# Shaping an antibody against a phage head-tail adapter protein

The surface this antibody covers on the phage head-tail adapter protein combines beta strands, a nearby helix and adjoining loops, mixing charged and hydrophobic side chains. All structures and outcomes here are computed predictions, untested by experiment.

Target sequence: MRFEDRVDLIVQKVAKYNPVTEKKESVEKILPNIPCNSSALSRERVLAEFGEAYKDITVVRFNHELDIIPTHAILRGLRYRVADVRVYRHKTSIYLHEELLSGN

Starting antibody Fv: VH: EVQLVESGGGLVKPGGSLKLSCAASGFTFSDYYMSWVRQSPEKRLEWVATISPDGDRKYYPDSVKGRFTISRDNAKNTLYLQMSSLRSDDTAIYYCTRAVRHSLALDYWGQGTILTVSS VL: DIVVTQSPKFMSTSAGDRVSITCKARQDDENNVNWYQQKPGQSPKLLIYREDDRYTGVPDRFTGSGSGTDFTLTISSVQSEDVADYFCQQEYLYILTFGAGTKLELK

A model of the two together, with the target as the first chain:
Amino acid sequence: MRFEDRVDLIVQKVAKYNPVTEKKESVEKILPNIPCNSSALSRERVLAEFGEAYKDITVVRFNHELDIIPTHAILRGLRYRVADVRVYRHKTSIYLHEELLSGN
Amino acid sequence: EVQLVESGGGLVKPGGSLKLSCAASGFTFSDYYMSWVRQSPEKRLEWVATISPDGDRKYYPDSVKGRFTISRDNAKNTLYLQMSSLRSDDTAIYYCTRAVRHSLALDYWGQGTILTVSS
Amino acid sequence: DIVVTQSPKFMSTSAGDRVSITCKARQDDENNVNWYQQKPGQSPKLLIYREDDRYTGVPDRFTGSGSGTDFTLTISSVQSEDVADYFCQQEYLYILTFGAGTKLELK
Repeated sequence: MRFEDRVDLIVQKVAKYNPVTEKKESVEKILPNIPCNSSALSRERVLAEFGEAYKDITVVRFNHELDIIPTHAILRGLRYRVADVRVYRHKTSIYLHEELLSGN
Repeated sequence: EVQLVESGGGLVKPGGSLKLSCAASGFTFSDYYMSWVRQSPEKRLEWVATISPDGDRKYYPDSVKGRFTISRDNAKNTLYLQMSSLRSDDTAIYYCTRAVRHSLALDYWGQGTILTVSS
Repeated sequence: DIVVTQSPKFMSTSAGDRVSITCKARQDDENNVNWYQQKPGQSPKLLIYREDDRYTGVPDRFTGSGSGTDFTLTISSVQSEDVADYFCQQEYLYILTFGAGTKLELK
């Protein structure tokens, strides 16, 4: 397994009221350019594990545990939402879905 | 402190139906995968169902698929198991369980509720 | 089709002994092996998850290890409160499979 891909991991926090701007604002923490392995799940696995609401799922793999729990990611210039995070024997897999299948 | 309290077990005839409930407290229920696990009179543990935090994804072994339905109400912090077409080999203690984050290891178990399927 | 084979079924030992319980899982990819303790009259409790992570409050004498499809729970110095049934459990993707259990007794 080769770790030739790069991903930005994003933690988007619940919007907080900003008294200076007088509106609710989201705060994002970004860990950029993390080495990873990525691949698309087969359609059979997408249906079995995530259901019909998800058209495509991209798996991003790391050979270590992450210091943060991401909510979003940027991979190859596209923004994704995290559908699930799984840890297998201290290796992390993050399951990403594209924002546009149902307006997600 | 985390608590899981099952209810709804009882005596049912073969072919019958029953719905189990599990009241959860002491944690943010909607953040966790939840599972049902049963223990036979011979002490064998068998996984029965798992549901995702938002309730949209459900998983079953072949032994109960099509007969059992797991569900959750996150507003009421309650997990459910609807069972139908019950058989004598469904006789067991049914445990409500919570999964560890990012894994399906089961870190909290209720006290269990007993289902007996008998003529 | 996932089969988890746990051995031995019974173990009788002396306090202070080192004991090992083994679990063979059929899949060695995208899986975790977890270990549970069940004392008489109680619900199971998580001891070890993800092969070798000790759950909060579990004594240091319990260790998990594994390689490929072979996994081991080791109790380095058995104490009287360790009398229990022990179960391994493989999680493979979203499928959970339990071993048949091991009953640990003291002589």

Antibody residues are marked HC (heavy chain) or LC (light chain), and unmarked residues belong to the target. Numbering runs sequentially along each chain. Each variant is made from and compared with the incumbent, the best design so far, and its mutations carry forward only where stated.

## Glutamate in place of LC Asp53

LC Asp53 sits near the target's Glu65, another negative charge. What does the longer glutamate do?

Predicted binding hardly changes. Glutamate reaches His90 but stays near Glu65, so any repulsion probably persists.

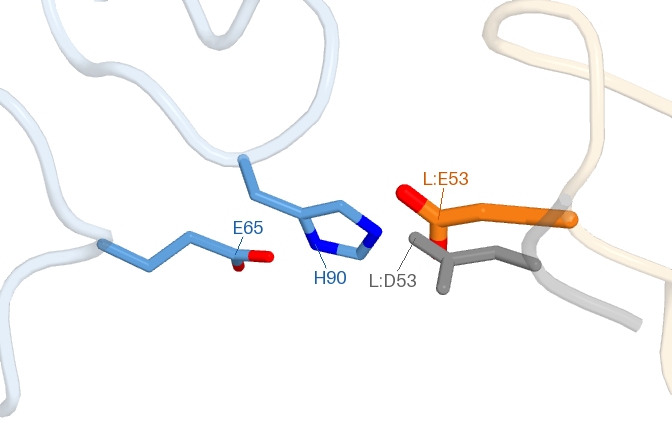
Glutamate (orange) in place of LC Asp53 (gray), with target Glu65 and His90 (blue). The close-ups each come from a single predicted structure, whose polar contacts are dashed; the description keeps to bonds found in a majority of the models.

## Leucine in place of HC Tyr33, histidine in place of LC Glu30, arginine in place of LC Tyr94

Both tyrosines hydrogen-bond to Asp84, and LC Tyr94 also touches Glu49. LC Glu30 pairs with Arg45 and rests against Tyr88. How do leucine, histidine and arginine fare?

They are predicted to impair binding severely, and no reliable pose emerges. Removing several polar partners together may be responsible.

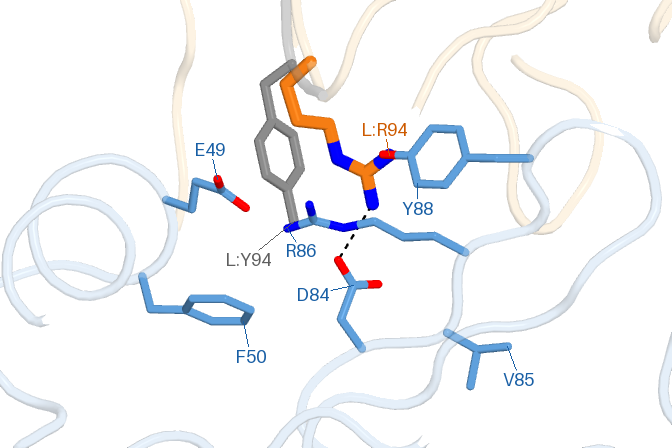
Arginine in place of LC Tyr94, with target Glu49, Asp84 and Arg86.

## Valine in place of HC Leu104

HC Leu104 lies against Arg86. What happens with the shorter valine?

By the model, this variant is less likely to bind. Valine makes no lasting target contact, although LC Tyr94 now meets Arg86. Leucine's reach seems to matter.

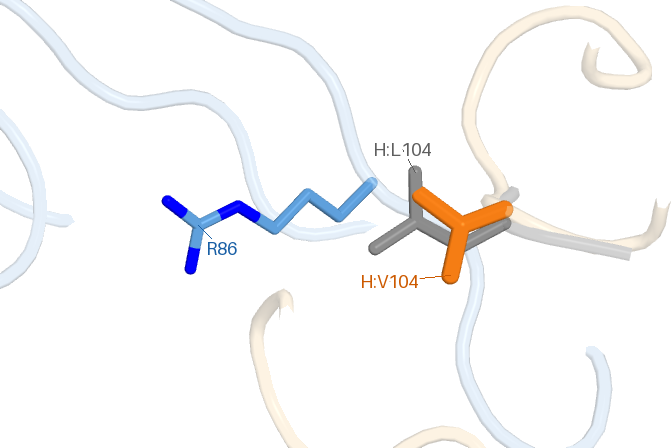
Valine in place of HC Leu104, with target Arg86.

## Aspartate in place of HC Leu104, glutamine in place of LC Arg50, tryptophan in place of LC Tyr94

The leucine contacts Arg86, the arginine pairs with Glu65 and touches Val87, and the tyrosine meets Glu49 and Asp84. What follows from replacing all three?

Modelled binding becomes far less likely, with no trustworthy pose. Lost packing, a missing salt bridge or tryptophan's bulk could each contribute.

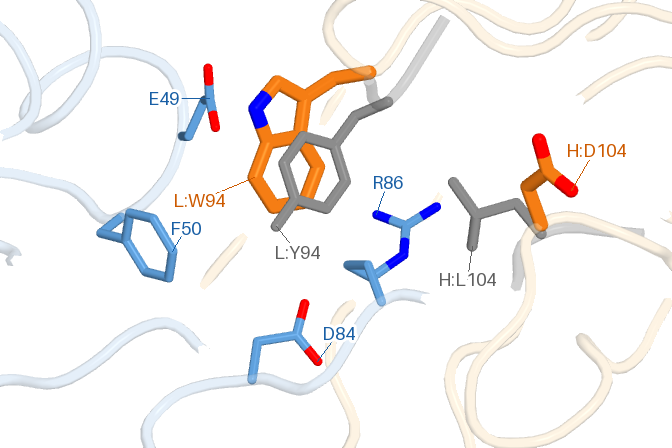
Tryptophan in place of LC Tyr94 and aspartate in place of HC Leu104, overlaid on the earlier pose, with target Glu49, Asp84 and Arg86.

## Valine in place of HC His102, tyrosine in place of LC Leu93, isoleucine in place of LC Tyr94

HC His102 touches Ile69 and Val85 and bonds backbone to backbone with Val87. LC Leu93 contacts Arg45 and Arg86, and LC Tyr94 contacts Glu49 and Asp84. How does the new trio compare?

It is predicted to impair binding. Valine adds packing against Val87 and the new tyrosine hydrogen-bonds to Arg45, but isoleucine keeps only Glu49, and LC Glu91 loses its salt bridge to Arg86. The polar losses may outweigh the gains.

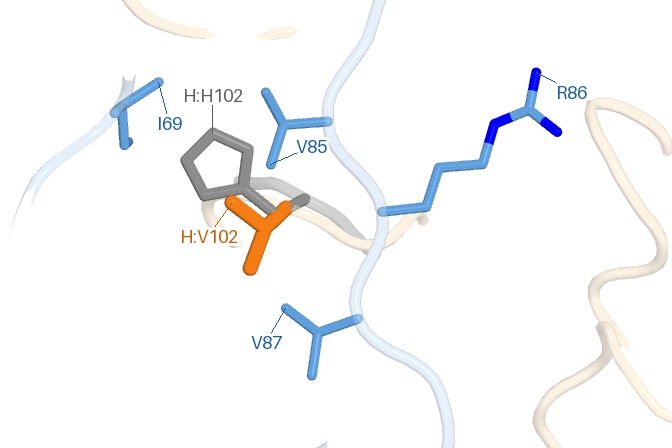
Valine in place of HC His102, with target Ile69, Val85 and Val87.

## Histidine in place of LC Tyr94

This tyrosine leans on Glu49 and hydrogen-bonds to Asp84. What does a smaller polar ring do?

The prediction stays about level. Histidine gives up both contacts and hydrogen-bonds to Arg86 instead, which plausibly compensates.

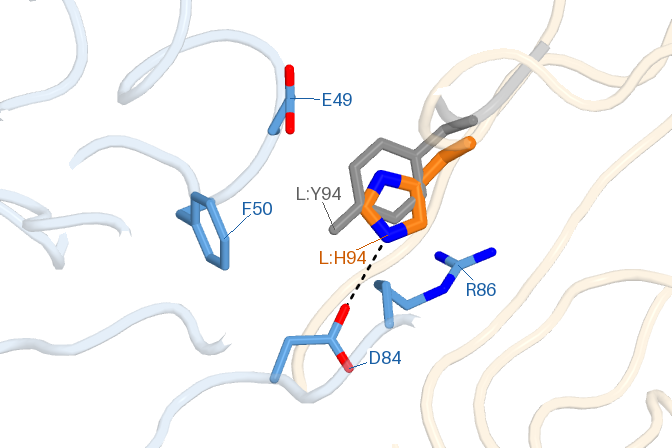
Histidine in place of LC Tyr94, with target Glu49, Asp84 and Arg86.

## Glycine in place of HC His102 and LC Leu93, threonine in place of LC Asn32

The histidine side chain meets Ile69 and Val85, and the leucine meets Arg45. LC Asn32 touches Tyr88 and hydrogen-bonds to the backbone of Val87 and Arg89. What comes of two glycines and a threonine?

Binding is less likely, by the model. HC Gly102 keeps only the backbone bond to Val87, threonine keeps only Tyr88, and LC Gly93 scarcely reaches the target. New packing, including HC Arg101 against Ile69, apparently cannot compensate.

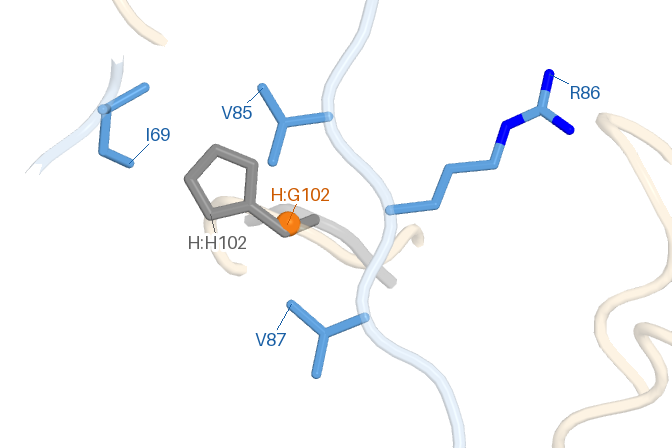
Glycine in place of HC His102, with target Ile69, Val85 and Val87.

## Glycine in place of HC His102, threonine in place of LC Asn32, glutamate in place of LC Asp52

The first two mutations recur along the stretch around Val87, now joined by one at LC Asp52, which hydrogen-bonds to His90. How does this combination fare?

It too is predicted to impair binding. Glycine retains its backbone bond, but threonine only grazes Tyr88, glutamate hardly meets His90, and LC Leu93 leaves Arg45. The shared mutations are suspects, though neither is tested alone.

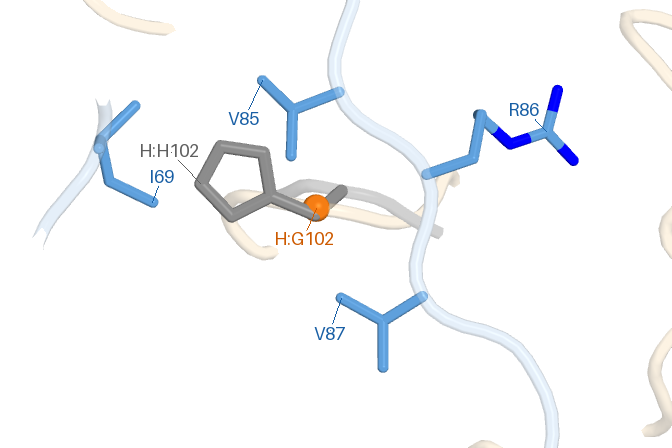
Glycine in place of HC His102, with target Ile69 and Val85 through Val87.

## Serine in place of LC Asn31

LC Asn31 only brushes Tyr88 and Arg89. Does a smaller polar residue make a difference?

Serine is predicted to improve binding, and this variant becomes the incumbent. It merely skims Tyr88, so the contacts do not explain the gain.

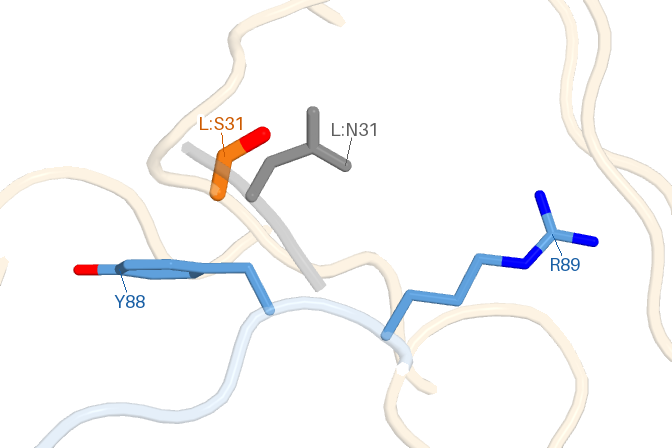
Serine in place of LC Asn31, with target Tyr88 and Arg89.

## Methionine in place of HC His102, glutamate in place of LC Asn32, tyrosine in place of LC Glu51

The histidine now sits against Ile69, Val85 and Val87. The asparagine bonds to the backbone of Val87 and Arg89, while LC Glu51 forms a salt bridge with Arg89. What does this exchange bring?

The model finds binding more likely, and all three mutations join the incumbent. Methionine keeps the hydrophobic contacts and the backbone bond to Val87. LC Glu32 lies against Arg89 and bonds to its backbone, tyrosine covers Arg89 and His90, and LC Arg26 and LC Ser31 gain hydrogen bonds to Arg89. Enclosing Arg89 may be the benefit, but no single mutation can be credited.

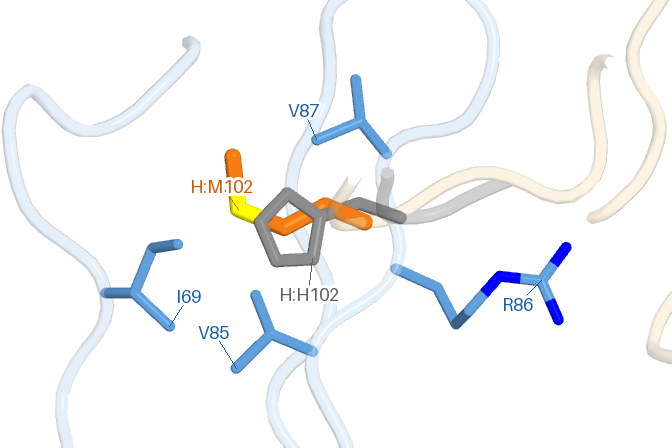
Methionine in place of HC His102, with target Ile69, Val85 and Val87.

## Threonine in place of HC Leu104

HC Leu104 still rests on Arg86. How does a small polar side chain serve there?

Predicted binding falls sharply. Threonine hardly reaches Arg86, and other links disappear, including those from HC Arg57 to Asp84 and LC Arg26 to Arg89. Shortening this residue may unsettle the wider interface.

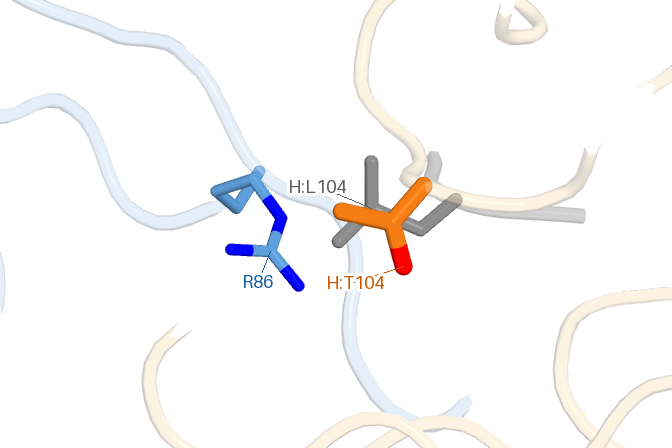
Threonine in place of HC Leu104, with target Arg86.

## Leucine in place of LC Tyr94

The tyrosine still touches Glu49 and bonds to Asp84. What if it becomes purely hydrophobic?

This variant is far less likely to bind, by the model. Leucine contacts Glu49 and Arg86 but loses the hydrogen bond, and HC Leu104 comes off Arg86. Since histidine is tolerated in the starting design, a ring able to hydrogen-bond may be what suits this position.

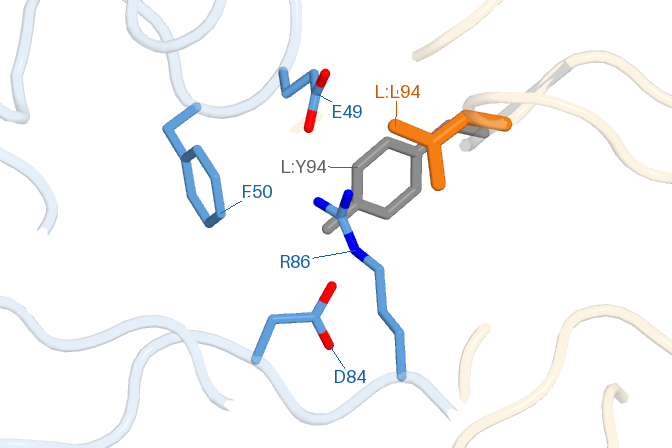
Leucine in place of LC Tyr94, with target Glu49, Asp84 and Arg86.

## Aspartate in place of LC Glu30

LC Glu30 pairs with Arg45, touches Tyr88 and hydrogen-bonds to Tyr95. How does the same charge behave on a shorter side chain?

The mutation is predicted to impair binding greatly. Aspartate keeps only the salt bridge, and neighboring LC residues lose contacts with Arg89. Glutamate's length probably helps position the loop.

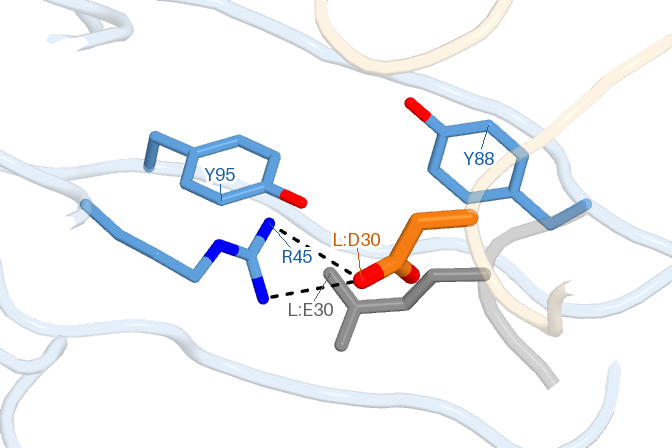
Aspartate in place of LC Glu30, with target Arg45, Tyr88 and Tyr95.

## Valine in place of HC Leu104 in the current incumbent

The leucine contacts Arg86 as before, but the antibody around it has changed. How does valine fare now?

By the model, binding is much less likely, and the pose is uncertain. This fits the inference that short, beta-branched residues cannot stand in for leucine here.

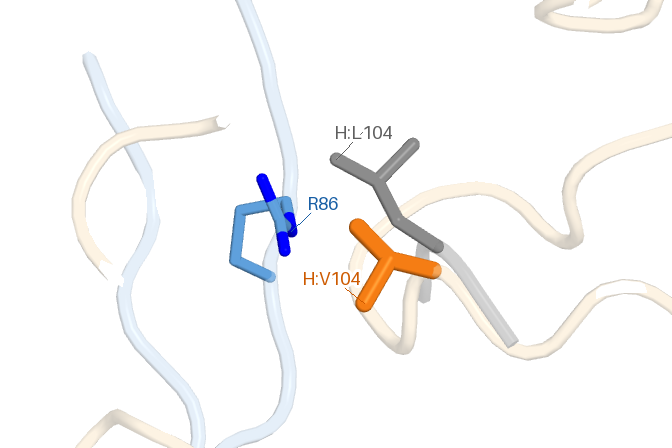
Valine in place of HC Leu104, overlaid on the earlier pose, with target Arg86.

## Isoleucine in place of HC Arg101

HC Arg101 makes only glancing contact with Ile69. What does a hydrophobic partner for that residue do?

Isoleucine is predicted to impair binding severely, leaving no dependable pose. So faint a contact does not explain this, though arginine may support the loop's shape.

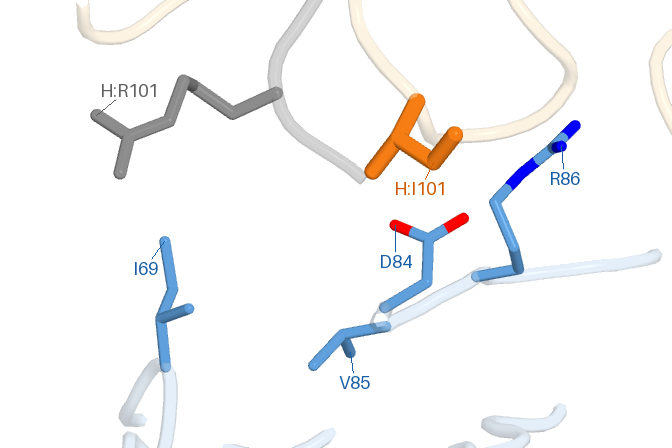
Isoleucine in place of HC Arg101, overlaid on the earlier pose, with target Ile69 and Asp84 through Arg86.

## Glycine in place of HC Ser103

HC Ser103 just grazes Arg86. Does removing its side chain matter?

The model makes binding far less likely and settles on no clear pose. The contacts offer little explanation, but glycine might loosen the loop.

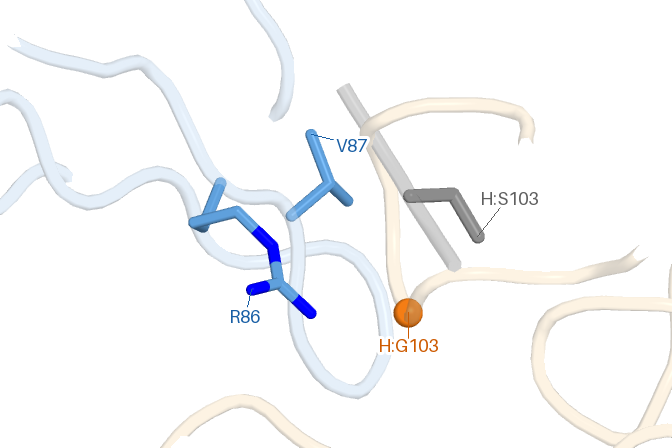
Glycine in place of HC Ser103, overlaid on the earlier pose, with target Arg86 and Val87.

## Isoleucine in place of LC Leu93

LC Leu93 lies against Arg45. What happens when its branch point moves?

Isoleucine is predicted to improve binding and enters the incumbent. It contacts Glu49 instead, and its backbone hydrogen-bonds to Tyr88, while LC Arg50 loses packing against His90. The new shape may seat the loop better between helix and strand.

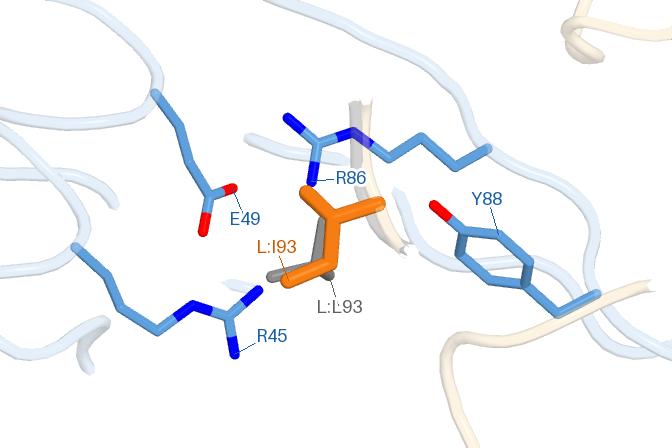
Isoleucine in place of LC Leu93, with target Arg45, Glu49 and Tyr88.

## Glycine in place of HC Met102 and LC Ile93, glutamate in place of LC Tyr51

The methionine covers Ile69, Val85 and Val87, the isoleucine meets Glu49 and Tyr88, and the tyrosine touches Arg89 and His90. How do smaller residues compare?

They are predicted to impair binding heavily, with no credible pose. Losing packing at three sites is a plausible cause, though their shares cannot be separated.

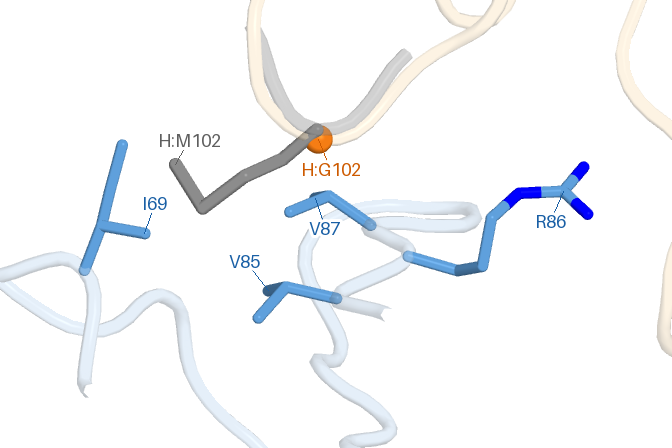
Glycine in place of HC Met102, with target Ile69, Val85 and Val87.

## The resulting design and what the target asks for

The best design carries HC Met102, LC Ser31, LC Glu32, LC Tyr51 and LC Ile93. By the model, it is far more likely to bind than the start, and its interface is confidently predicted.

Final antibody Fv: VH: EVQLVESGGGLVKPGGSLKLSCAASGFTFSDYYMSWVRQSPEKRLEWVATISPDGDRKYYPDSVKGRFTISRDNAKNTLYLQMSSLRSDDTAIYYCTRAVRMSLALDYWGQGTILTVSS VL: DIVVTQSPKFMSTSAGDRVSITCKARQDDESEVNWYQQKPGQSPKLLIYRYDDRYTGVPDRFTGSGSGTDFTLTISSVQSEDVADYFCQQEYIYILTFGAGTKLELK

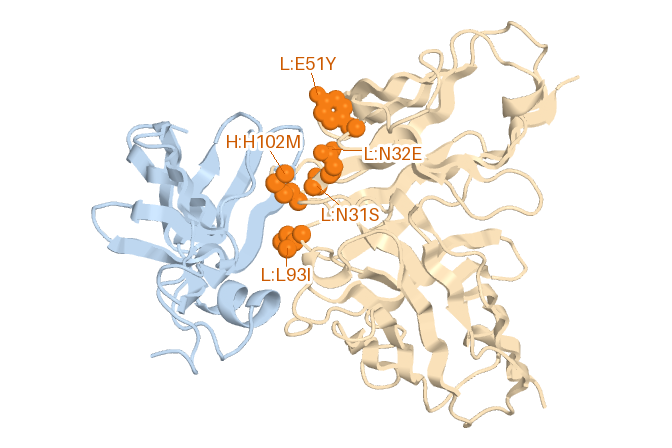
The final complex, with the target pale blue, the antibody pale orange and side chains that differ from the start as orange spheres.

The predictions favor a binder that pairs its backbone with Val87 and covers Ile69, Val85 and Val87 with a substantial side chain, as HC Met102 does. Around Arg89 and His90, they favor the combined hydrogen bonding and packing of LC Ser31, LC Glu32 and LC Tyr51. Toward the helix, they prefer the long acid LC Glu30, spanning Arg45, Tyr88 and Tyr95, with branched LC Ile93 against Glu49 and a polar ring at LC position 94. HC Tyr33 and HC Arg57 supply polar partners for Asp84, though neither is mutated alone.

The predictions disfavor shortening LC Glu30, making LC position 94 aliphatic, and combinations that strip packing side chains to glycine. They also favor keeping HC Arg101, HC Ser103 and HC Leu104, whose tested replacements all impair modelled binding even though these residues make little direct contact in the final complex.